Mutations in a minibinder against a Bradyrhizobium Crp/Fnr regulator

A loop tyrosine, flanked by histidine and methionine, marks the binding site on the target, a Crp/Fnr family transcriptional regulator from Bradyrhizobium. Nearby loops and strands add nonpolar and charged side chains, which a 76-residue minibinder meets with two helices.

Target sequence: MTPKVRNSLLRLIPNDELLRVMDVCERVRLAPRQVLHHYMLPMEHVYFVESGLVSVAAKVGREKFVEVWLIGSEGLVGAPVVLAARGVPLHRRTVQLTGDAWRIRTAEFCELLESLPHLRSVVERYLAVVLAQTSQSGACNSYHSLKQRLARWLLIAQNATGEDEIPLTHGVLAELLGVRRASVTECLEVLQRDGTVITRRGSVKIQDAAELSKLSCDCFKLIEREYRRHLLPALDIGSRQRPPVSLSAPVGAGESALVDREPKRPSG

Starting binder sequence: SEQQIFLDNGKMILRYFLIYYERWKNTSGGEREEAKESMEDALLDLKLVLEDAQGEVKKIFEEFKAFMEAVLKAIS

Folding the sequences together gives this model.
Amino acid sequence: MTPKVRNSLLRLIPNDELLRVMDVCERVRLAPRQVLHHYMLPMEHVYFVESGLVSVAAKVGREKFVEVWLIGSEGLVGAPVVLAARGVPLHRRTVQLTGDAWRIRTAEFCELLESLPHLRSVVERYLAVVLAQTSQSGACNSYHSLKQRLARWLLIAQNATGEDEIPLTHGVLAELLGVRRASVTECLEVLQRDGTVITRRGSVKIQDAAELSKLSCDCFKLIEREYRRHLLPALDIGSRQRPPVSLSAPVGAGESALVDREPKRPSG
Amino acid sequence: SEQQIFLDNGKMILRYFLIYYERWKNTSGGEREEAKESMEDALLDLKLVLEDAQGEVKKIFEEFKAFMEAVLKAIS
């Protein structure tokens, strides 16, 4: 019996490896404002996100953090431990939207990486995506306007929750975007005047996702493309299986990695 | 509960402070200065979390704050 998981990385590994992962994890709630990893402290757990949204923020001043990327059910909170078991993060990881995750103690996760080759391969390819995402976020923060970045964030949150109502305050959005609260308020007022959002106490409701998508920068689409390129090449799809490579006269039983047939589920 | 989340966050901040206090005690020069800066950053982070704390959690955070302030004053 194979456990059902929503996490996209866990869905990419074979069932025998998935069962091994499930033996050492526990399901935990992700509650808003919960700090999963404090910057410069050892990461004692890693989290395969099932639902919700986790921000990764870099400290850029004494009281200033800037979002460097967001992690939903496509990803893993704690990825740096793959490269360094005693990883001490430069970035704080905080729950932004309610959800749940599969939590694993870092020591046990590192043992799994040593024994589960498909898990290791998936997580290593995810790290290539994280590198691309982080690089693109840096460019985005330097080049794109607050309005474009806010639109992107709201769309990411909508995708992560499956909800049009995003339960975040202007203050929290300002922290995520590295700007003053008044700037977020002004930006949301413009979007509301245009009929794109409705601002409510403690939340922002998306009224017109298509218009919001036009307002957002292209970085969201570029990052999604890199995810597909690195993690889902076998979902390129209906593709022919290649026969195993024979050495001299061996009959090798190997196939090209088959990809799950269309992991097209909405996030959430 | 939400207040338990804030308590857990505050405990991480205190652990961070204590790690860098130990480093401050065992280093000198630039490394000691960096450790002190990290301790000062922890105090600022605690003050931010304190704004959301209520009831018993708030009392605990005021004690964390007083402790951090006393240590920083003592090593000035």

All structures and effects on binding here are computational predictions, and none is measured. Each mutant is made from, and compared with, the best binder so far, called the incumbent.

The first mutant carries Asn9Gln in binder helix 1, where Asn9 rests on target Val35 and hydrogen-bonds to the backbone of Arg33 and Val35. The mutation is expected to weaken binding greatly. No reliable pose emerges; the extra methylene may push the amide out of register with that backbone.

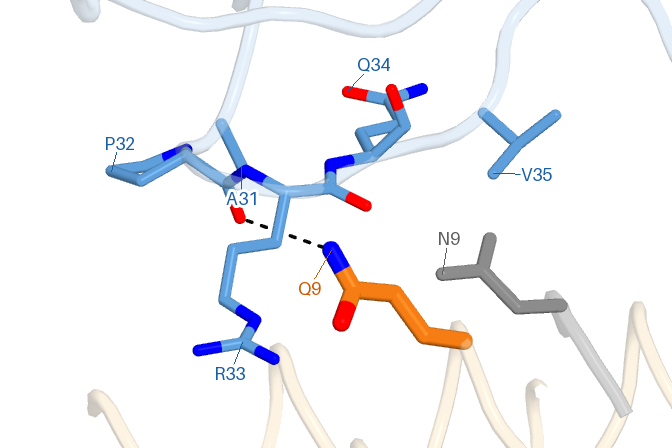
Asn9Gln, with the old side chain gray, the new one orange and target Ala31 through Val35 blue. Dashes in these pictures mark polar contacts in a single prediction; the text goes by what most predictions agree on, which may be fewer bonds.

Asn9His is paired with Tyr16Arg, which replaces a helix 1 ring lying against target His38, Tyr39, Met40 and Leu41. Predicted binding seems far weaker than the incumbent's. The mutant cannot be placed with confidence, perhaps because it disturbs both backbone hydrogen bonding and aromatic packing.

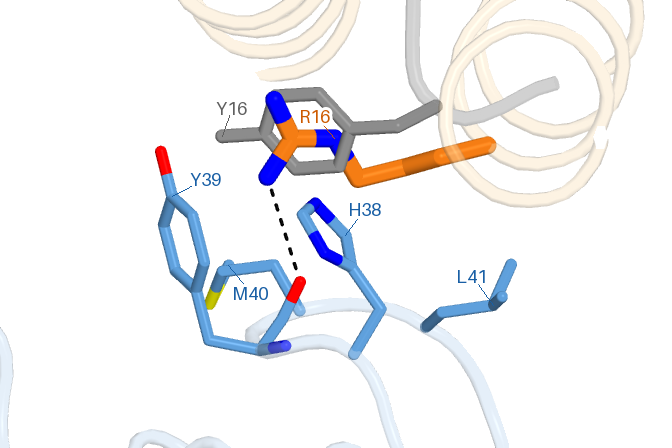
Tyr16Arg beside target His38, Tyr39, Met40 and Leu41.

Arg15Tyr and Tyr16Trp change that same ring and its neighbor, which forms a salt bridge with target Glu44. Should the binder carry both, its affinity is predicted to fall. The new contacts are uncertain, and either the lost charge or the added bulk could be responsible.

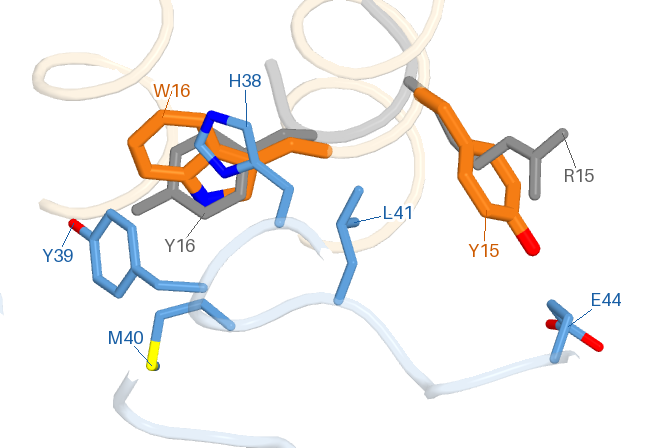
Arg15Tyr and Tyr16Trp near target His38 through Leu41 and Glu44.

Asp52Pro, in helix 2, replaces a residue that packs against target Arg33 and pairs with its charge. By the prediction, it likely has little effect on binding, and the incumbent stays. Pro52 still touches Arg33, and binder Met12 gains contact with target Leu41, so this salt bridge appears dispensable.

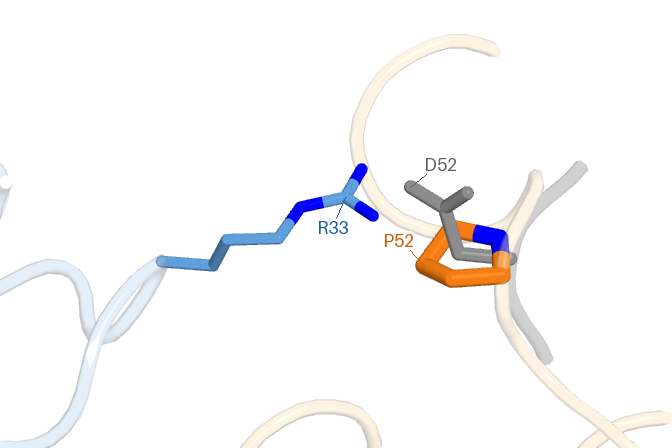
Asp52Pro beside target Arg33.

Asp41Asn neutralizes a helix 2 residue that touches target Lys59 and forms a salt bridge with Arg62. Its computed effect on binding is about null, and it is not kept. Asn41 retains the Lys59 contact while binder Leu44 picks up target Glu63, suggesting that this ion pair is also replaceable.

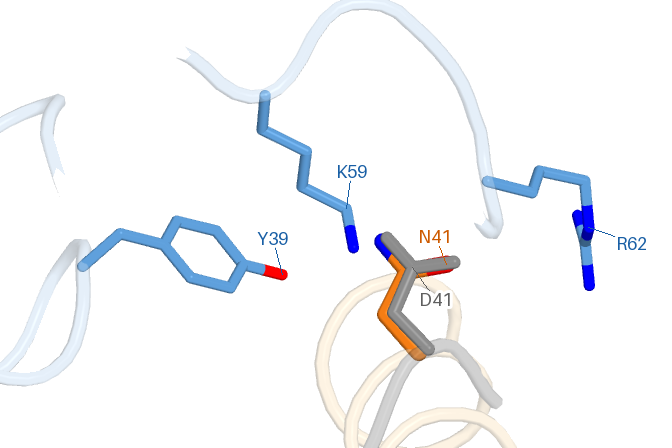
Asp41Asn with target Tyr39, Lys59 and Arg62.

Asn9Val and Asp41Phe put nonpolar groups in place of the amide that bonds to the target backbone and the carboxylate facing target Arg62. The mutant is modelled as a severely compromised binder, without a dependable pose. Valine's side chain cannot supply the hydrogen bonds, though the bulky phenylalanine may also contribute.

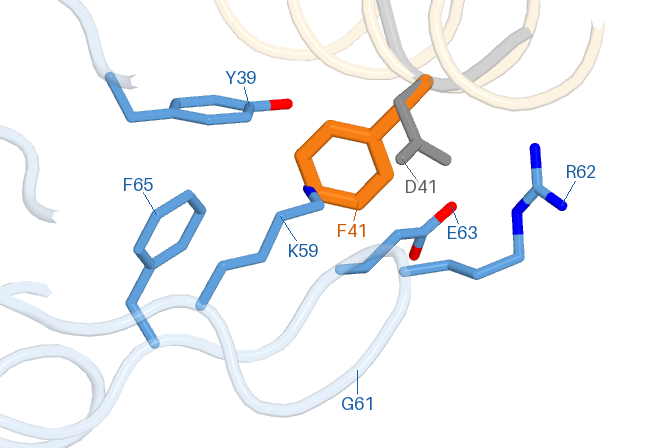
Asp41Phe among target Tyr39, Lys59, Arg62, Glu63 and Phe65.

Tyr20Ala trims a helix 1 residue that only grazes target Met40, while Asp41Met removes the charge opposite target Arg62. Together they are expected to weaken binding sharply. No pose is trustworthy, and the old contacts do not readily explain so large a loss.

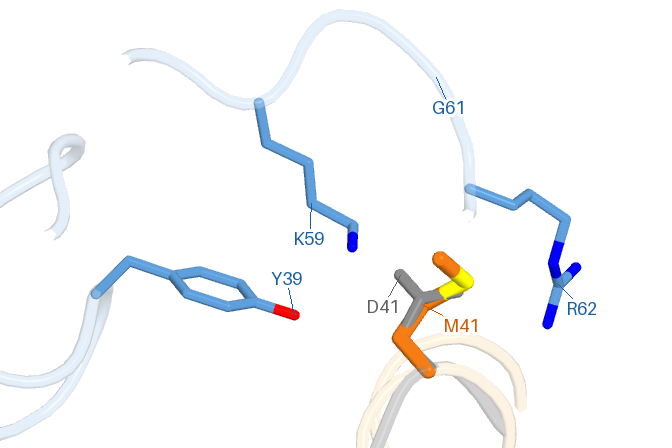
Asp41Met near target Tyr39, Lys59, Gly61 and Arg62.

Asn9Gln returns alongside Leu48Phe. Binder Asn9 holds the backbone of target Arg33 and Val35, whereas Leu48, in helix 2, has no consistent target partner. Predicted binding seems stronger than the incumbent's, and both mutations are carried forward. The pose shifts: Phe48 lies against target Val35 and Arg92, and Gln9 against Val35 and His38. Binder Glu2 gains target Arg29 and Ala31, and binder Met12 trades Val35 for Glu44, while binder Phe6 and Tyr16 lose Arg33 and His38, respectively.

Because Asn9Gln alone fares badly, Leu48Phe accounts for the difference between those two mutants. Its larger ring plausibly reaches a surface that leucine misses, supporting a pose that accommodates glutamine. Whether Gln9 itself helps is unresolved.

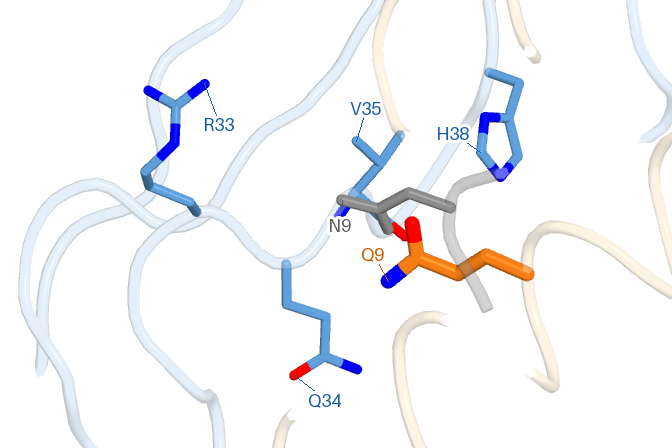
Asn9Gln with target Arg33, Gln34, Val35 and His38.

Glu2Pro and Ile13Met both alter helix 1, where Glu2 pairs with target Arg29 and touches Ala31, and Ile13 leans on target His38. With both in place, affinity is predicted to fall steeply. The binder has no clear placement; proline may disturb the start of the helix, or flexible methionine may fit His38 less well.

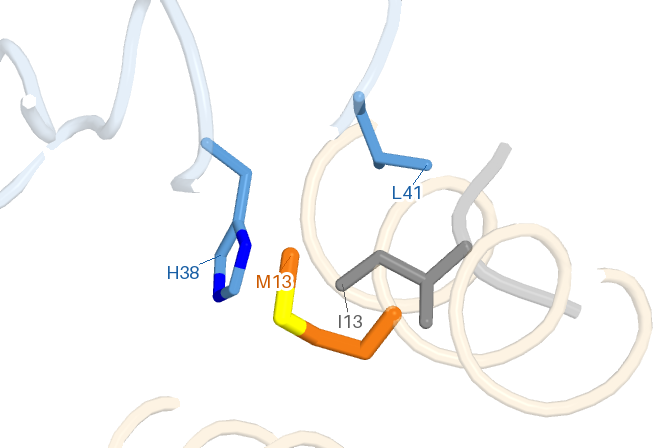
Ile13Met beside target His38 and Leu41.

Glu2Gln removes the charge facing target Arg29, and Phe48His changes the ring against target Val35 and Arg92. According to the prediction, the pair likely diminishes binding greatly. The contacts are unresolved, but a smaller, more polar ring could cover that patch poorly.

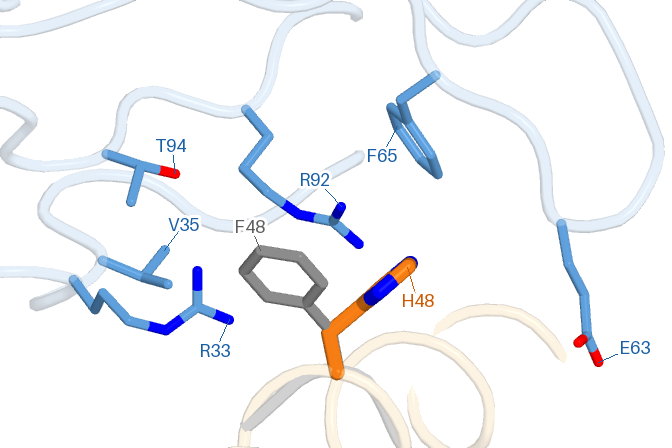
Phe48His among target Arg33, Val35, Phe65, Arg92 and Thr94.

Glu2Gln is next combined with Asp41His. In the incumbent, Glu2 meets target Arg29 and Ala31, and Asp41 now sits against target Tyr39 and Met40. The computed effect on binding is favorable, and this mutant becomes the incumbent. Gln2 hydrogen-bonds to the backbone of target Pro32, His41 keeps Tyr39 and Met40, and binder Tyr20 loses target Leu41. The new hydrogen bond may help, or histidine may suit those uncharged neighbors better than a carboxylate; neither is isolated. The result also points to Phe48His as the likelier liability in the preceding mutant.

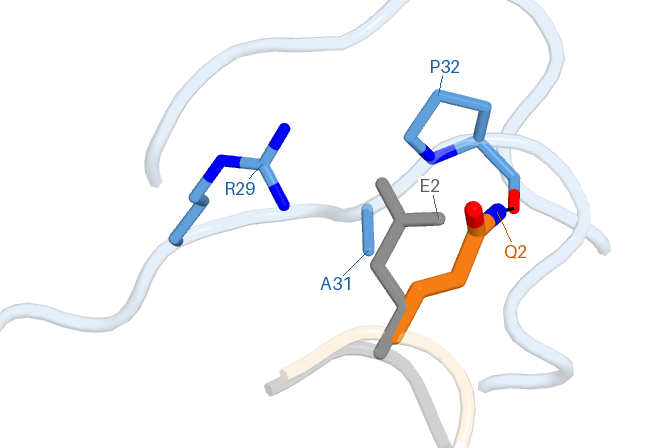
Glu2Gln near target Arg29, Ala31 and Pro32.

Met12Asn shortens a side chain spanning target His38 and Glu44, while Leu44Trp enlarges one nestled among target Tyr39, Lys59, Glu63 and Phe65. The mutant is modelled as a much poorer binder. Asn12 only brushes Glu44, and Trp44 loses Phe65. Binder Gln9 also leaves His38, although Phe48 gains target Thr94. Poorer packing at either mutated position could explain the decline.

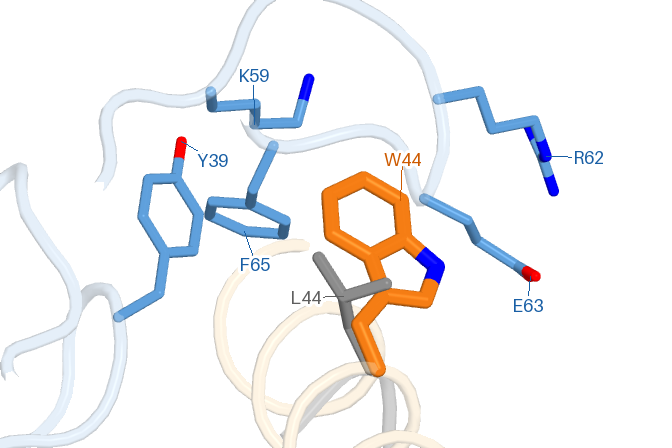
Leu44Trp among target Tyr39, Lys59, Arg62, Glu63 and Phe65.

Asp45Asn alters a helix 2 residue that contacts target His38 and Tyr39, hydrogen-bonds to the Tyr39 backbone and forms a salt bridge with Arg92. It is expected to improve binding and joins the incumbent. Asn45 keeps the packing and hydrogen bond without the salt bridge, while binder Gln9 loses contact with His38. A neutral amide probably costs less to remove from water than a carboxylate, which may outweigh the lost ion pair.

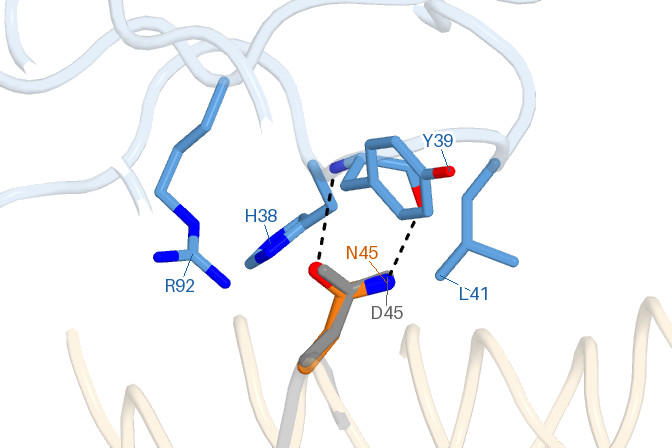
Asp45Asn with target His38, Tyr39, Leu41 and Arg92.

Phe6Leu replaces a helix 1 ring that in this incumbent rests on target Arg33, and Asn45Leu replaces the amide bonded to target Tyr39. Predicted binding seems far below the incumbent's, and no convincing pose is found. Leucine's side chain cannot form that hydrogen bond, although the loss of Phe6 may matter too.

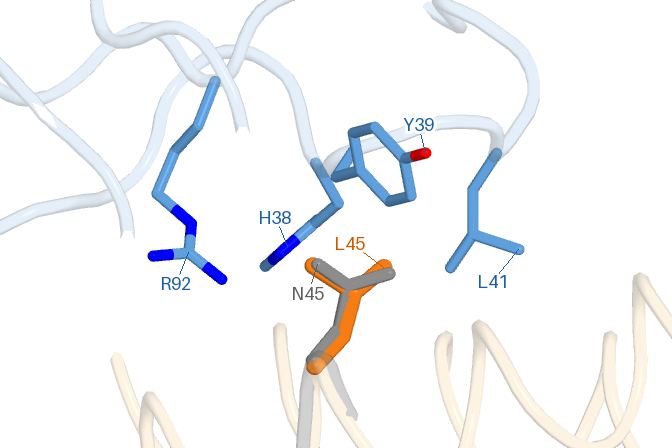
Asn45Leu with target His38, Tyr39, Leu41 and Arg92.

Ile13Tyr and Asn45Gly change two residues that touch target His38, the latter also bonding to Tyr39. Should the binder carry both, its affinity is predicted to drop markedly. Tyr13 reaches target His38 and Leu41, binder His41 also gains Leu41, and the Gly45 backbone bonds to His38. These additions may not offset the lost hold on Tyr39 or glycine's tendency to loosen helices, and tyrosine could itself fit poorly.

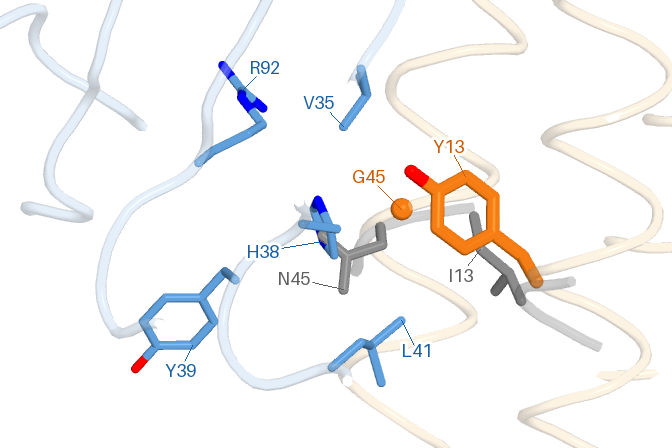
Ile13Tyr and Asn45Gly near target Val35, His38, Tyr39, Leu41 and Arg92.

Arg15Lys exchanges the cation paired with target Glu44. The prediction suggests essentially unchanged binding, so Arg15 stays. Lysine makes the same salt bridge, implying that either positive side chain serves.

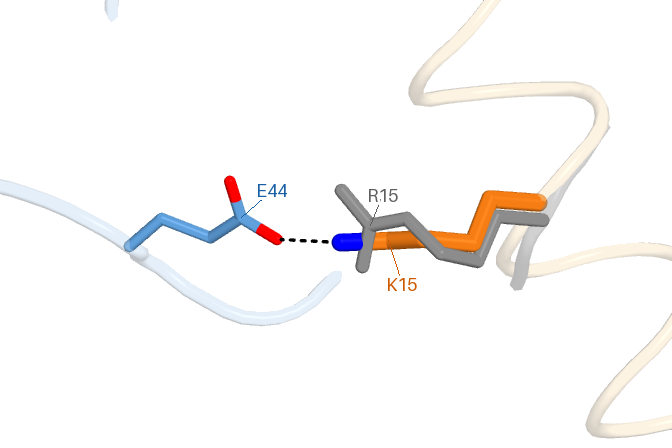
Arg15Lys beside target Glu44.

The best design overall carries Glu2Gln, Asn9Gln, Asp41His, Asp45Asn and Leu48Phe. It is predicted to bind far better than the starting binder, with a confidently modelled interface.

Final binder sequence: SQQQIFLDQGKMILRYFLIYYERWKNTSGGEREEAKESMEHALLNLKFVLEDAQGEVKKIFEEFKAFMEAVLKAIS

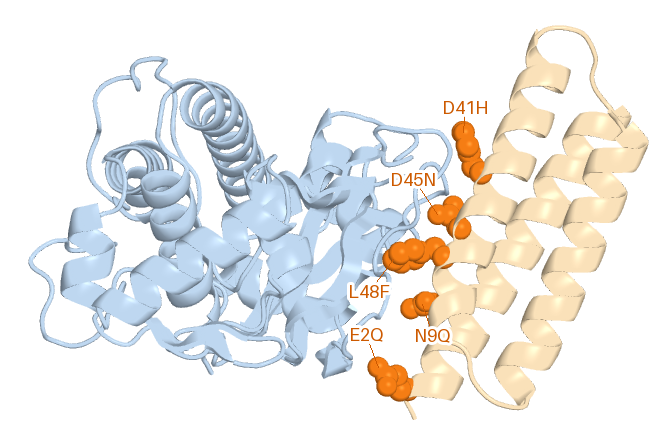
The final complex, with the target pale blue, the binder pale orange and the side chains that differ from the start as orange spheres.

For this target, the predictions favor a binder that hydrogen-bonds to the loop backbone and packs closely around it. The best-supported choices are phenylalanine at binder position 48, against target Val35 and Arg92, and a neutral amide at 45, bonded to the target Tyr39 backbone. In the final model, binder Gln2 and Gln9 add backbone bonds to target Pro32 and Val35, though Gln9 is favored only alongside Phe48. Binder Met12, Ile13, His41 and Leu44 supply medium-sized, mostly nonpolar packing around target His38 and Tyr39, while Tyr16 and a cation at 15 engage target Glu44.

The predictions give little reason to preserve acidic side chains at binder positions 41, 45 or 52 simply for their salt bridges. They disfavor histidine or valine at 9, arginine or tryptophan at 16, leucine or glycine at 45, histidine at 48, and the replacements tried at 12, 13 and 44, although each of these cautions rests on a double mutant.